# Design review of a minibinder against a globin-coupled chemotaxis protein

The chemical problem at this site is to cover exposed hydrophobic side chains while accommodating the arginines and acidic residues around them. The surface is mostly helical and belongs to a globin-coupled methyl-accepting chemotaxis protein from Roseobacteraceae, of which the sequence may be a single domain. All structures and binding outcomes here are computed, not measured.

Target sequence: MLAVKQISLVRNDFRRLAPVRPEMFKRFYERLFEIAPHTRDLYSESLTEEAIRVNGLLEIAFLSLDHPQAMFATLHTLGRDFSGFGIWETQSDLVVDLLVEVFAEFGGEDWGTELEKAWHSVLSFIAQGMKEGVVPKGAIA

Starting binder, 64 residues: ESFLEQNAEEFKGKFGGSEAVRELVEKVRAVPIEDEMDVMYQFRDEHPKLFKELIKVGIEILSR

Folding the sequences together gives this model.
């Protein structure tokens, strides 16, 4: 269940990260391949192109976080059918944990437990949508 | 560059030169990268039906 405050915190931090998102998402893939080398076979594009794709996913997700119903059916399709997004469904804990670590690495002076928990909650919500294709119980309040 | 900017010509082509979509692309290109999502939120609020179609196109591009 996502609180309005958590959505606001994440959207503000995502806005701040805008100039560095390409480097940040490349770092995510570098760490993913270090920790889970078998995932490298899922990605034939350059890391620059893959960083663009995951940024696009998050931009689309954030545009719909407060109205997620239509988004979740489509995110589920992306998680199942397209190379590179399947790990959101099949290894969701790894993906969420690594993204939070990368966001922390690029965190500013305001990075702390509250922001970290907010990111974890938002990314878990997105990963749940990719797994299930339906809005989690209570998310549409 | 944002996802919309990187795929701007495809978005403009898909929507038949819609003035609203053309203006969206121009506004996104005109603001600092940090402000592009705010432009998108405003477009969502002003053009909810068109926004839904824009999102569908974005998902199609990601799926290729």

In the starting model, the binder's third helix lays M37, M40 and Y41 against target L63, while D35 and D38 pair with target R15. Its fourth helix brings I55, I59 and L62 to a patch that includes target I60 and L78, and its first helix rests F3 on target G56. Each mutant is made from the incumbent, the best design so far, and compared with it. Changes always refer to binder positions.

Mutant 1. Y41F+S63R ranks far worse. F41 still lies against target R11 and L63 but lacks the hydroxyl that hydrogen-bonds to R11. Position 63 moves from target F82 to D81 without forming a salt bridge, and binder I33 and E34 lose target P19. The effects of the two changes cannot be separated.

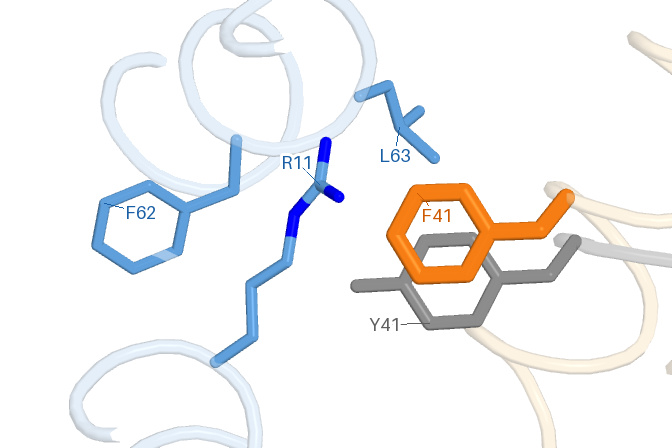
Y41F is shown with target R11, F62 and L63, with the old side chain gray, the new one orange and target residues blue. In every panel, a dashed line is a polar contact in that particular model; some don't hold up in repeat predictions, and the text doesn't count them.

Mutant 2. With M37S+I59H, computed binding goes down sharply, and the binder cannot be placed reliably. In the incumbent, M37 covers target E59 and L63, and I59 meets target I60, T74 and L78. A small hydroxyl and a polar ring probably weaken hydrophobic packing on both helices at once.

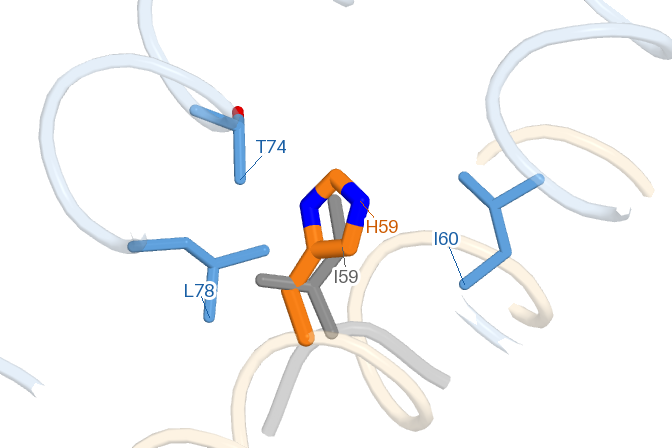
I59H is overlaid on the earlier pose beside target I60, T74 and L78.

Mutant 3. E1M+E36Q ranks better and becomes the incumbent. M1, at the binder's amino terminus, only grazes target N55, and position 36 has no stable contact before or after. Binder M37 gains target F14. Removing two negative charges may help indirectly, but the contacts explain little.

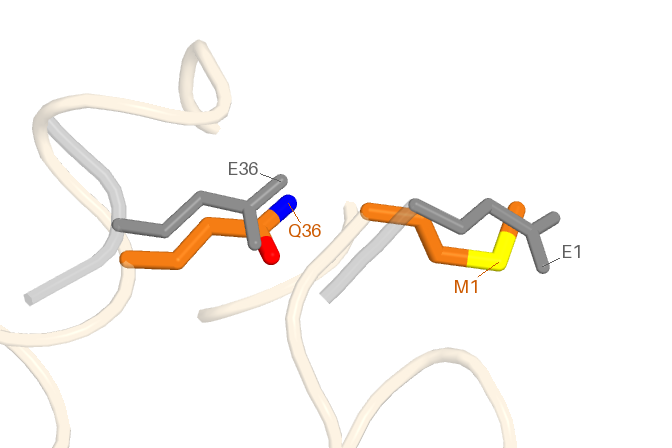
E1M and E36Q are shown, with no target residue near enough to draw.

Mutant 4. E34D+I59V+L62M ranks far worse and has no dependable pose. The changes shorten the side chain lying on target R15, trim the one against target I60, T77 and L78, and replace the leucine nestled among target R53, G56, L57, I60 and F82. A looser fit of the fourth helix is a plausible cause.

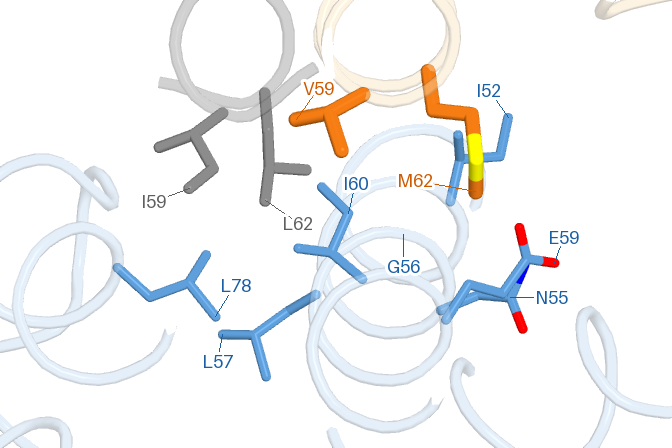
L62M and I59V are overlaid on the earlier pose near target G56, L57, I60 and L78.

Mutant 5. The modelled interface deteriorates with L4F+R44Y+I55M. F4 and M55 both reach target L63, and Y44 hydrogen-bonds to target H67. However, the arginine's salt bridge to target D66 and its hydrogen bond to the target L63 backbone disappear. The added packing may not repay those polar losses.

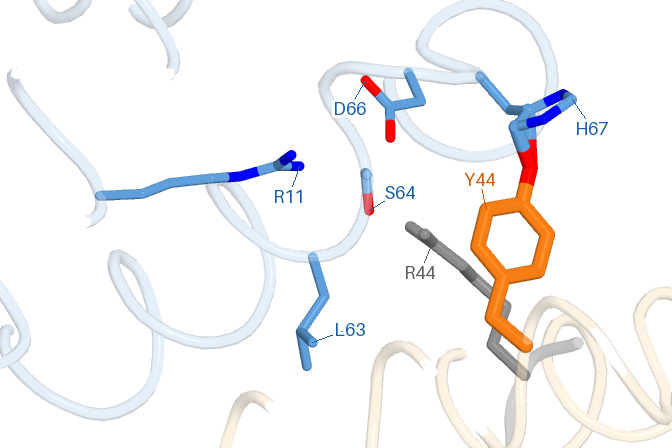
R44Y is shown with target R11, L63, D66 and H67.

Mutant 6. R44N+G58R+S63I ranks worse. N44 keeps the hydrogen bond to the target L63 backbone but loses target D66 and H67. R58 forms a salt bridge with target E59, while I63 trades a hydrogen bond to the target D81 backbone for contact with target F82. Binder F3 and Q6 lose their contacts, so the new arginine may disturb the first helix.

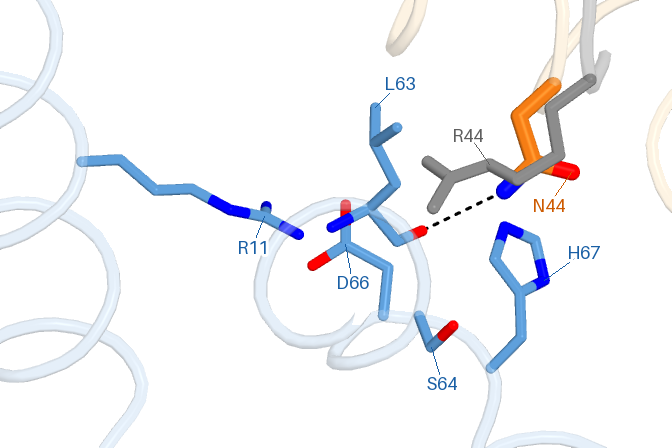
R44N appears beside target R11, L63, D66 and H67.

Mutant 7. Computed binding goes down steeply with S2D+M37Q+Y41E. D2 makes a backbone hydrogen bond with target E59, but Q37 and E41 only brush the surface around target R11, F14 and L63 that methionine and tyrosine cover. Polar groups are costly to strip of water, which probably makes them poor partners for this largely nonpolar patch.

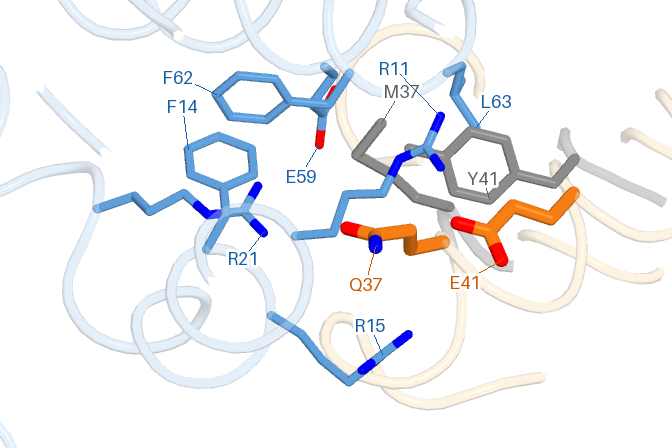
M37Q and Y41E are shown with target R11, F14, R15, E59 and L63.

Mutant 8. I33V+Y41L ranks worse. The shorter V33 keeps target A18 but loses P19. L41 stays against target R11 and L63 without the tyrosine's hydrogen bond, and binder M37 shifts from target F14 and E59 toward R11. Either change could be responsible.

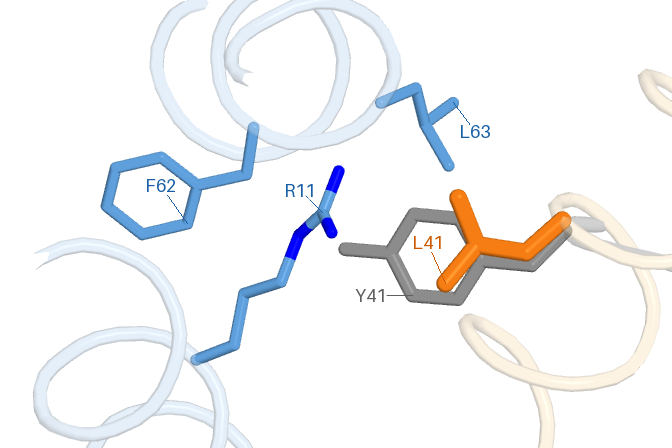
Y41L is shown beside target R11, F62 and L63.

Mutant 9. With N7L+Y41L+Q42E, the modelled interface improves greatly, and this mutant becomes the incumbent. L41 again contacts target R11 and L63, so the tyrosine's hydrogen bond is dispensable here. L7 just reaches target I60, and E42 has no stable target contact. Elsewhere, binder L4, M37 and I55 gain target E59, F62 and L63, respectively. Because mutant 8 also carries Y41L, the accompanying changes evidently matter. L7 may help seat the first helix, although nothing isolates its effect.

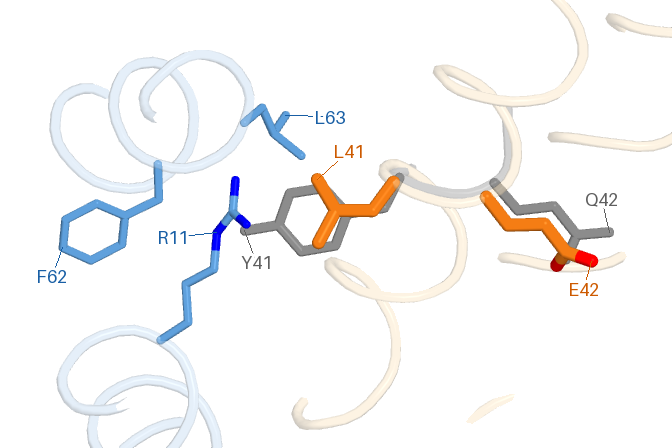
Y41L and Q42E appear with target R11, F62 and L63.

Mutant 10. I33F+E34F+L62Y ranks far worse, and its placement is uncertain. The incumbent uses these positions to touch target A18, R15 and the recess formed by target R53, G56, L57 and F82. Three aromatic rings may be more bulk than those surfaces accept.

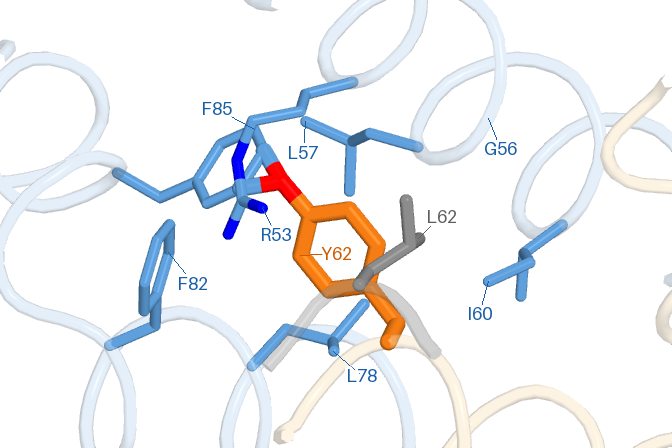
L62Y is shown with target R53, G56, L57 and F82.

Mutant 11. Computed binding goes down with I33V+I59N. V33 retains only a glancing contact with target A18. N59 leaves target T77 and L78 for T74, and binder S63 loses target D81. Both changes remove hydrocarbon, which probably loosens the packing at both sites.

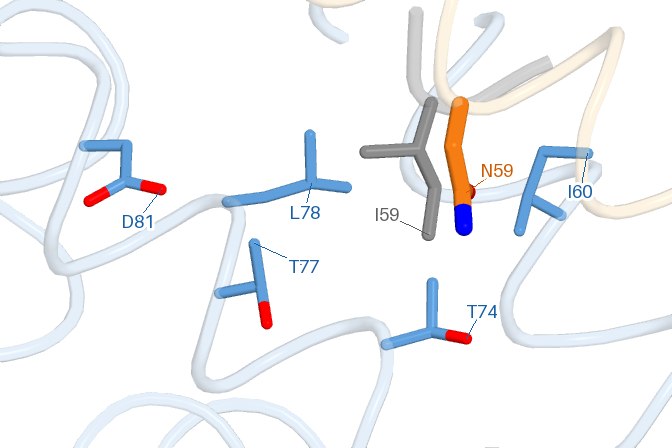
I59N is shown among target T74, T77, L78 and D81.

Mutant 12. G58K+R64E ranks far worse, with no trustworthy binding geometry. In the incumbent, G58 and R64 only skim target I60 and R53, respectively, so lost contacts explain little. A long side chain may not fit where glycine approaches the target, but the terminal charge reversal could also contribute.

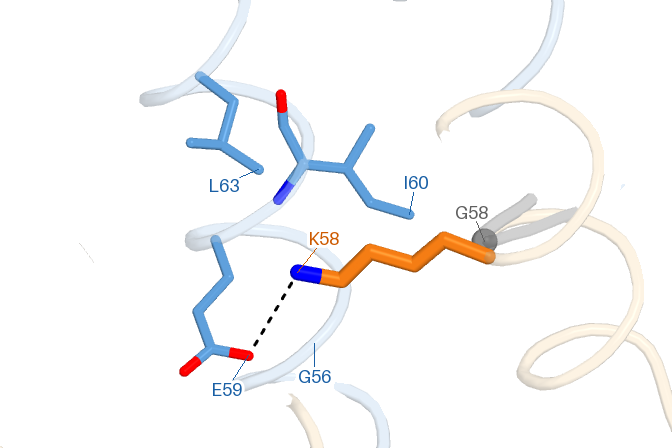
G58K appears with target G56, E59, I60 and L63.

Mutant 13. The modelled interface deteriorates sharply with M1E+L7N+E42Q, which restores three starting residues while keeping Q36 and L41. None of the restored residues holds a target contact. The light touch of L7 on target I60 goes, binder L4 loses target E59, and M37 moves from target F14 and E59 to R11, as in mutant 8. This suggests that positions with little direct contact influence how the others sit.

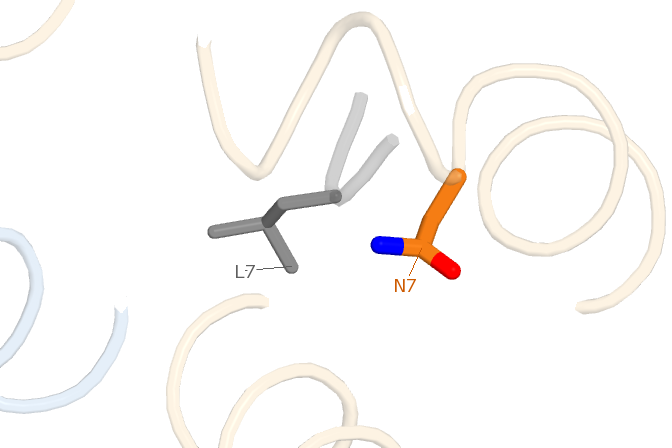
L7N is shown with the old binder overlaid on the new pose and no target residue near enough to draw.

Mutant 14. I33V+F51W+I59V ranks worse. The larger W51 meets target A70 in place of L63. V59 keeps target L78 but loses T77, and V33 scarcely reaches target A18. All three remain hydrophobic, so size and shape appear to matter as well.

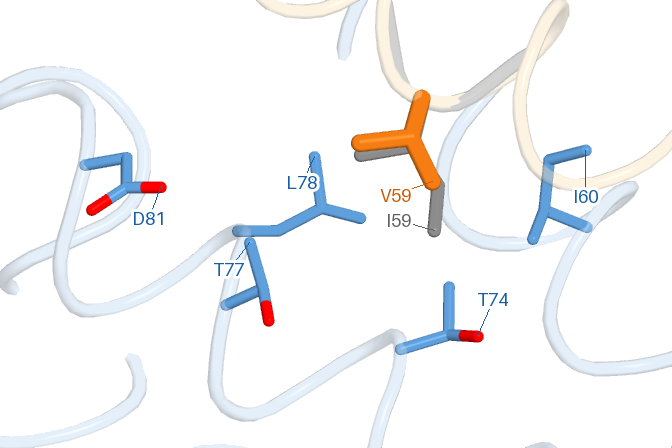
I59V is shown beside target I60, T74, T77 and L78.

Mutant 15. With L7H+I55F, computed binding goes down by a large margin. H7 loses the light contact with target I60. F55 keeps target I60 but exchanges L63 for M71 and T74. Binder L4 and M37 lose the same contacts as in mutant 13, which fits a supporting role for L7 without excluding a cost from the new phenylalanine.

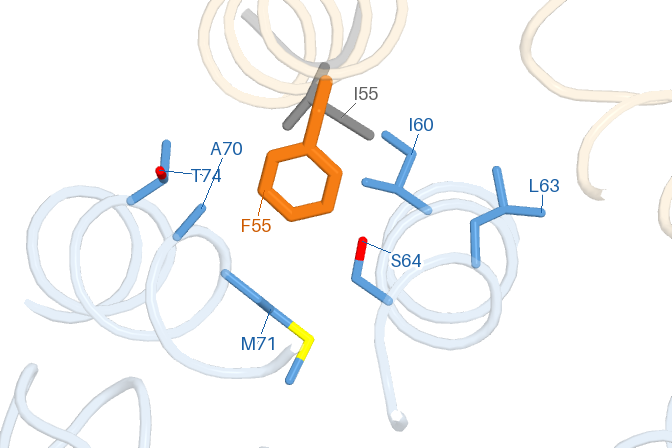
I55F appears among target I60, L63, M71 and T74.

Mutant 16. L4N+I33F+D38E ranks far worse. N4 replaces packing against target E59 with a hydrogen bond, and F33 still meets target A18. E38 keeps its charge but loses the salt bridge to target R15, perhaps because the extra methylene misplaces the carboxylate. Binder R44 also loses target H67.

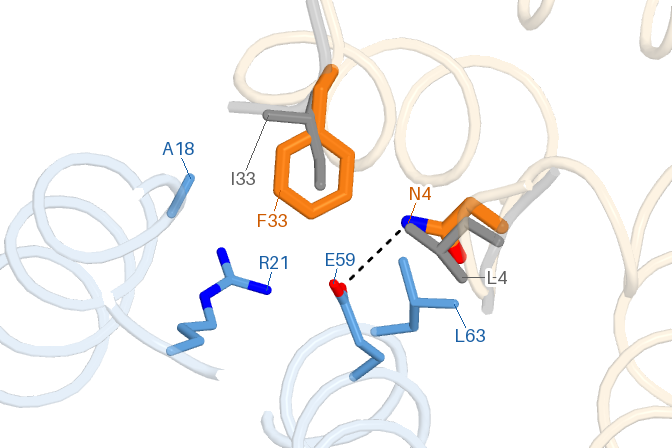
I33F and L4N are shown with target A18, R21, E59 and L63.

Mutant 17. The modelled interface deteriorates greatly with L7K+E34Y+L62F, and the binder shifts position. F62 leaves the recess by target G56 and L57 for T77 and D81, giving up the backbone hydrogen bond with target R53. Y34 moves from target R15 to R21, P22, I52 and N55, while K7 finds no stable partner. The new contacts probably reflect displacement more than added grip.

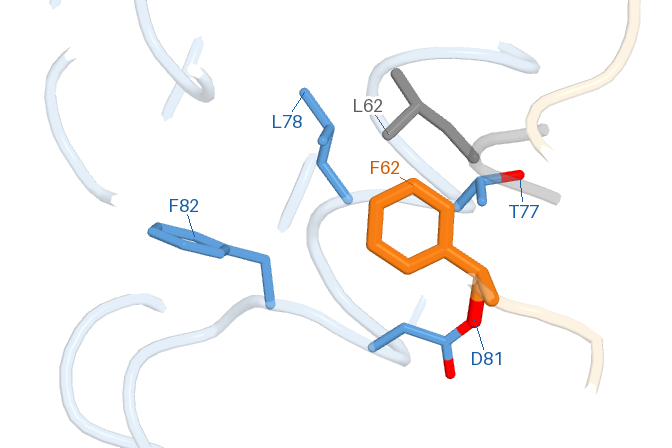
L62F is shown near target T77, L78, D81 and F82, with the old binder overlaid on the new pose.

Mutant 18. F3D+E34R ranks worse. D3 hydrogen-bonds to target N55 and the target G56 backbone, but it loses the ring's contact with target I60 and puts a negative charge near target E59. R34 still lies against target R15, now without a complementary charge. Lost packing and less favorable electrostatics may outweigh the new bonds.

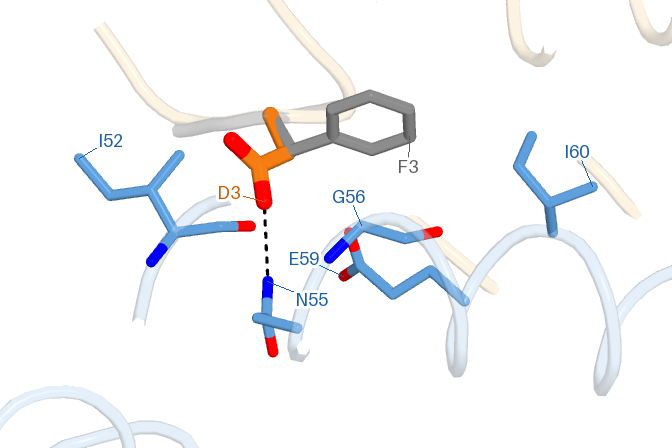
F3D appears beside target N55, G56, E59 and I60.

Mutant 19. Computed binding goes down sharply with L7I+E34F+D38E. I7 has no lasting contact with target I60, which binder I55 also loses. F34 remains against target R15, but E38 again fails to form the salt bridge. The repeat of mutant 16 points toward a preference for aspartate, although neither mutant tests it alone.

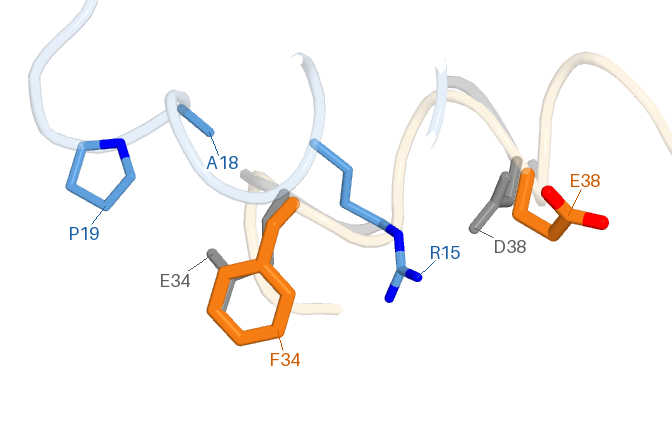
E34F and D38E are shown with target R15, A18 and P19.

The best design overall is mutant 9, which carries E1M+N7L+E36Q+Y41L+Q42E relative to the start. It ranks far better than the starting binder, and its interface is predicted with confidence.

Final binder: MSFLEQLAEEFKGKFGGSEAVRELVEKVRAVPIEDQMDVMLEFRDEHPKLFKELIKVGIEILSR

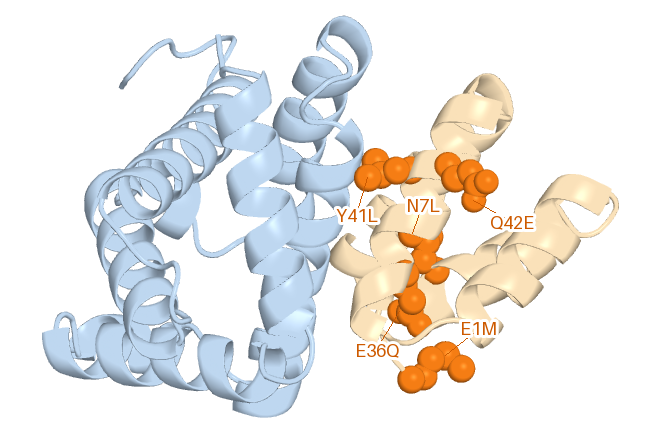
The final complex is shown with the target pale blue, the binder pale orange and the side chains that differ from the start as orange spheres.

The predictions favor closely fitted hydrophobic cover over target I60 and L63, with the caution that every mutant combines changes, so individual preferences are inferred. Binder M40, L41, F51 and I55 surround target L63, F3 covers target G56 and I60, and M37 reaches target F14, E59 and F62. The favored residues farther out are isoleucine at binder 33 against target A18, isoleucine at 59 against target T77 and L78, and leucine at 62 in the recess by target L57 and F82. Binder L7, together with M1, Q36 and E42, is worth keeping despite little or no direct contact.

For the charged border, the predictions favor aspartate at binder 38 paired with target R15, and arginine at binder 44 engaging target D66 and the L63 backbone. They argue against polar replacements at binder 3, 37 and 59, larger side chains at 51, 55, 58 and 62, and even the conservative swaps I33V, D38E and I59V. A new hydrogen bond or salt bridge is not expected to improve binding if it comes at the cost of this packing.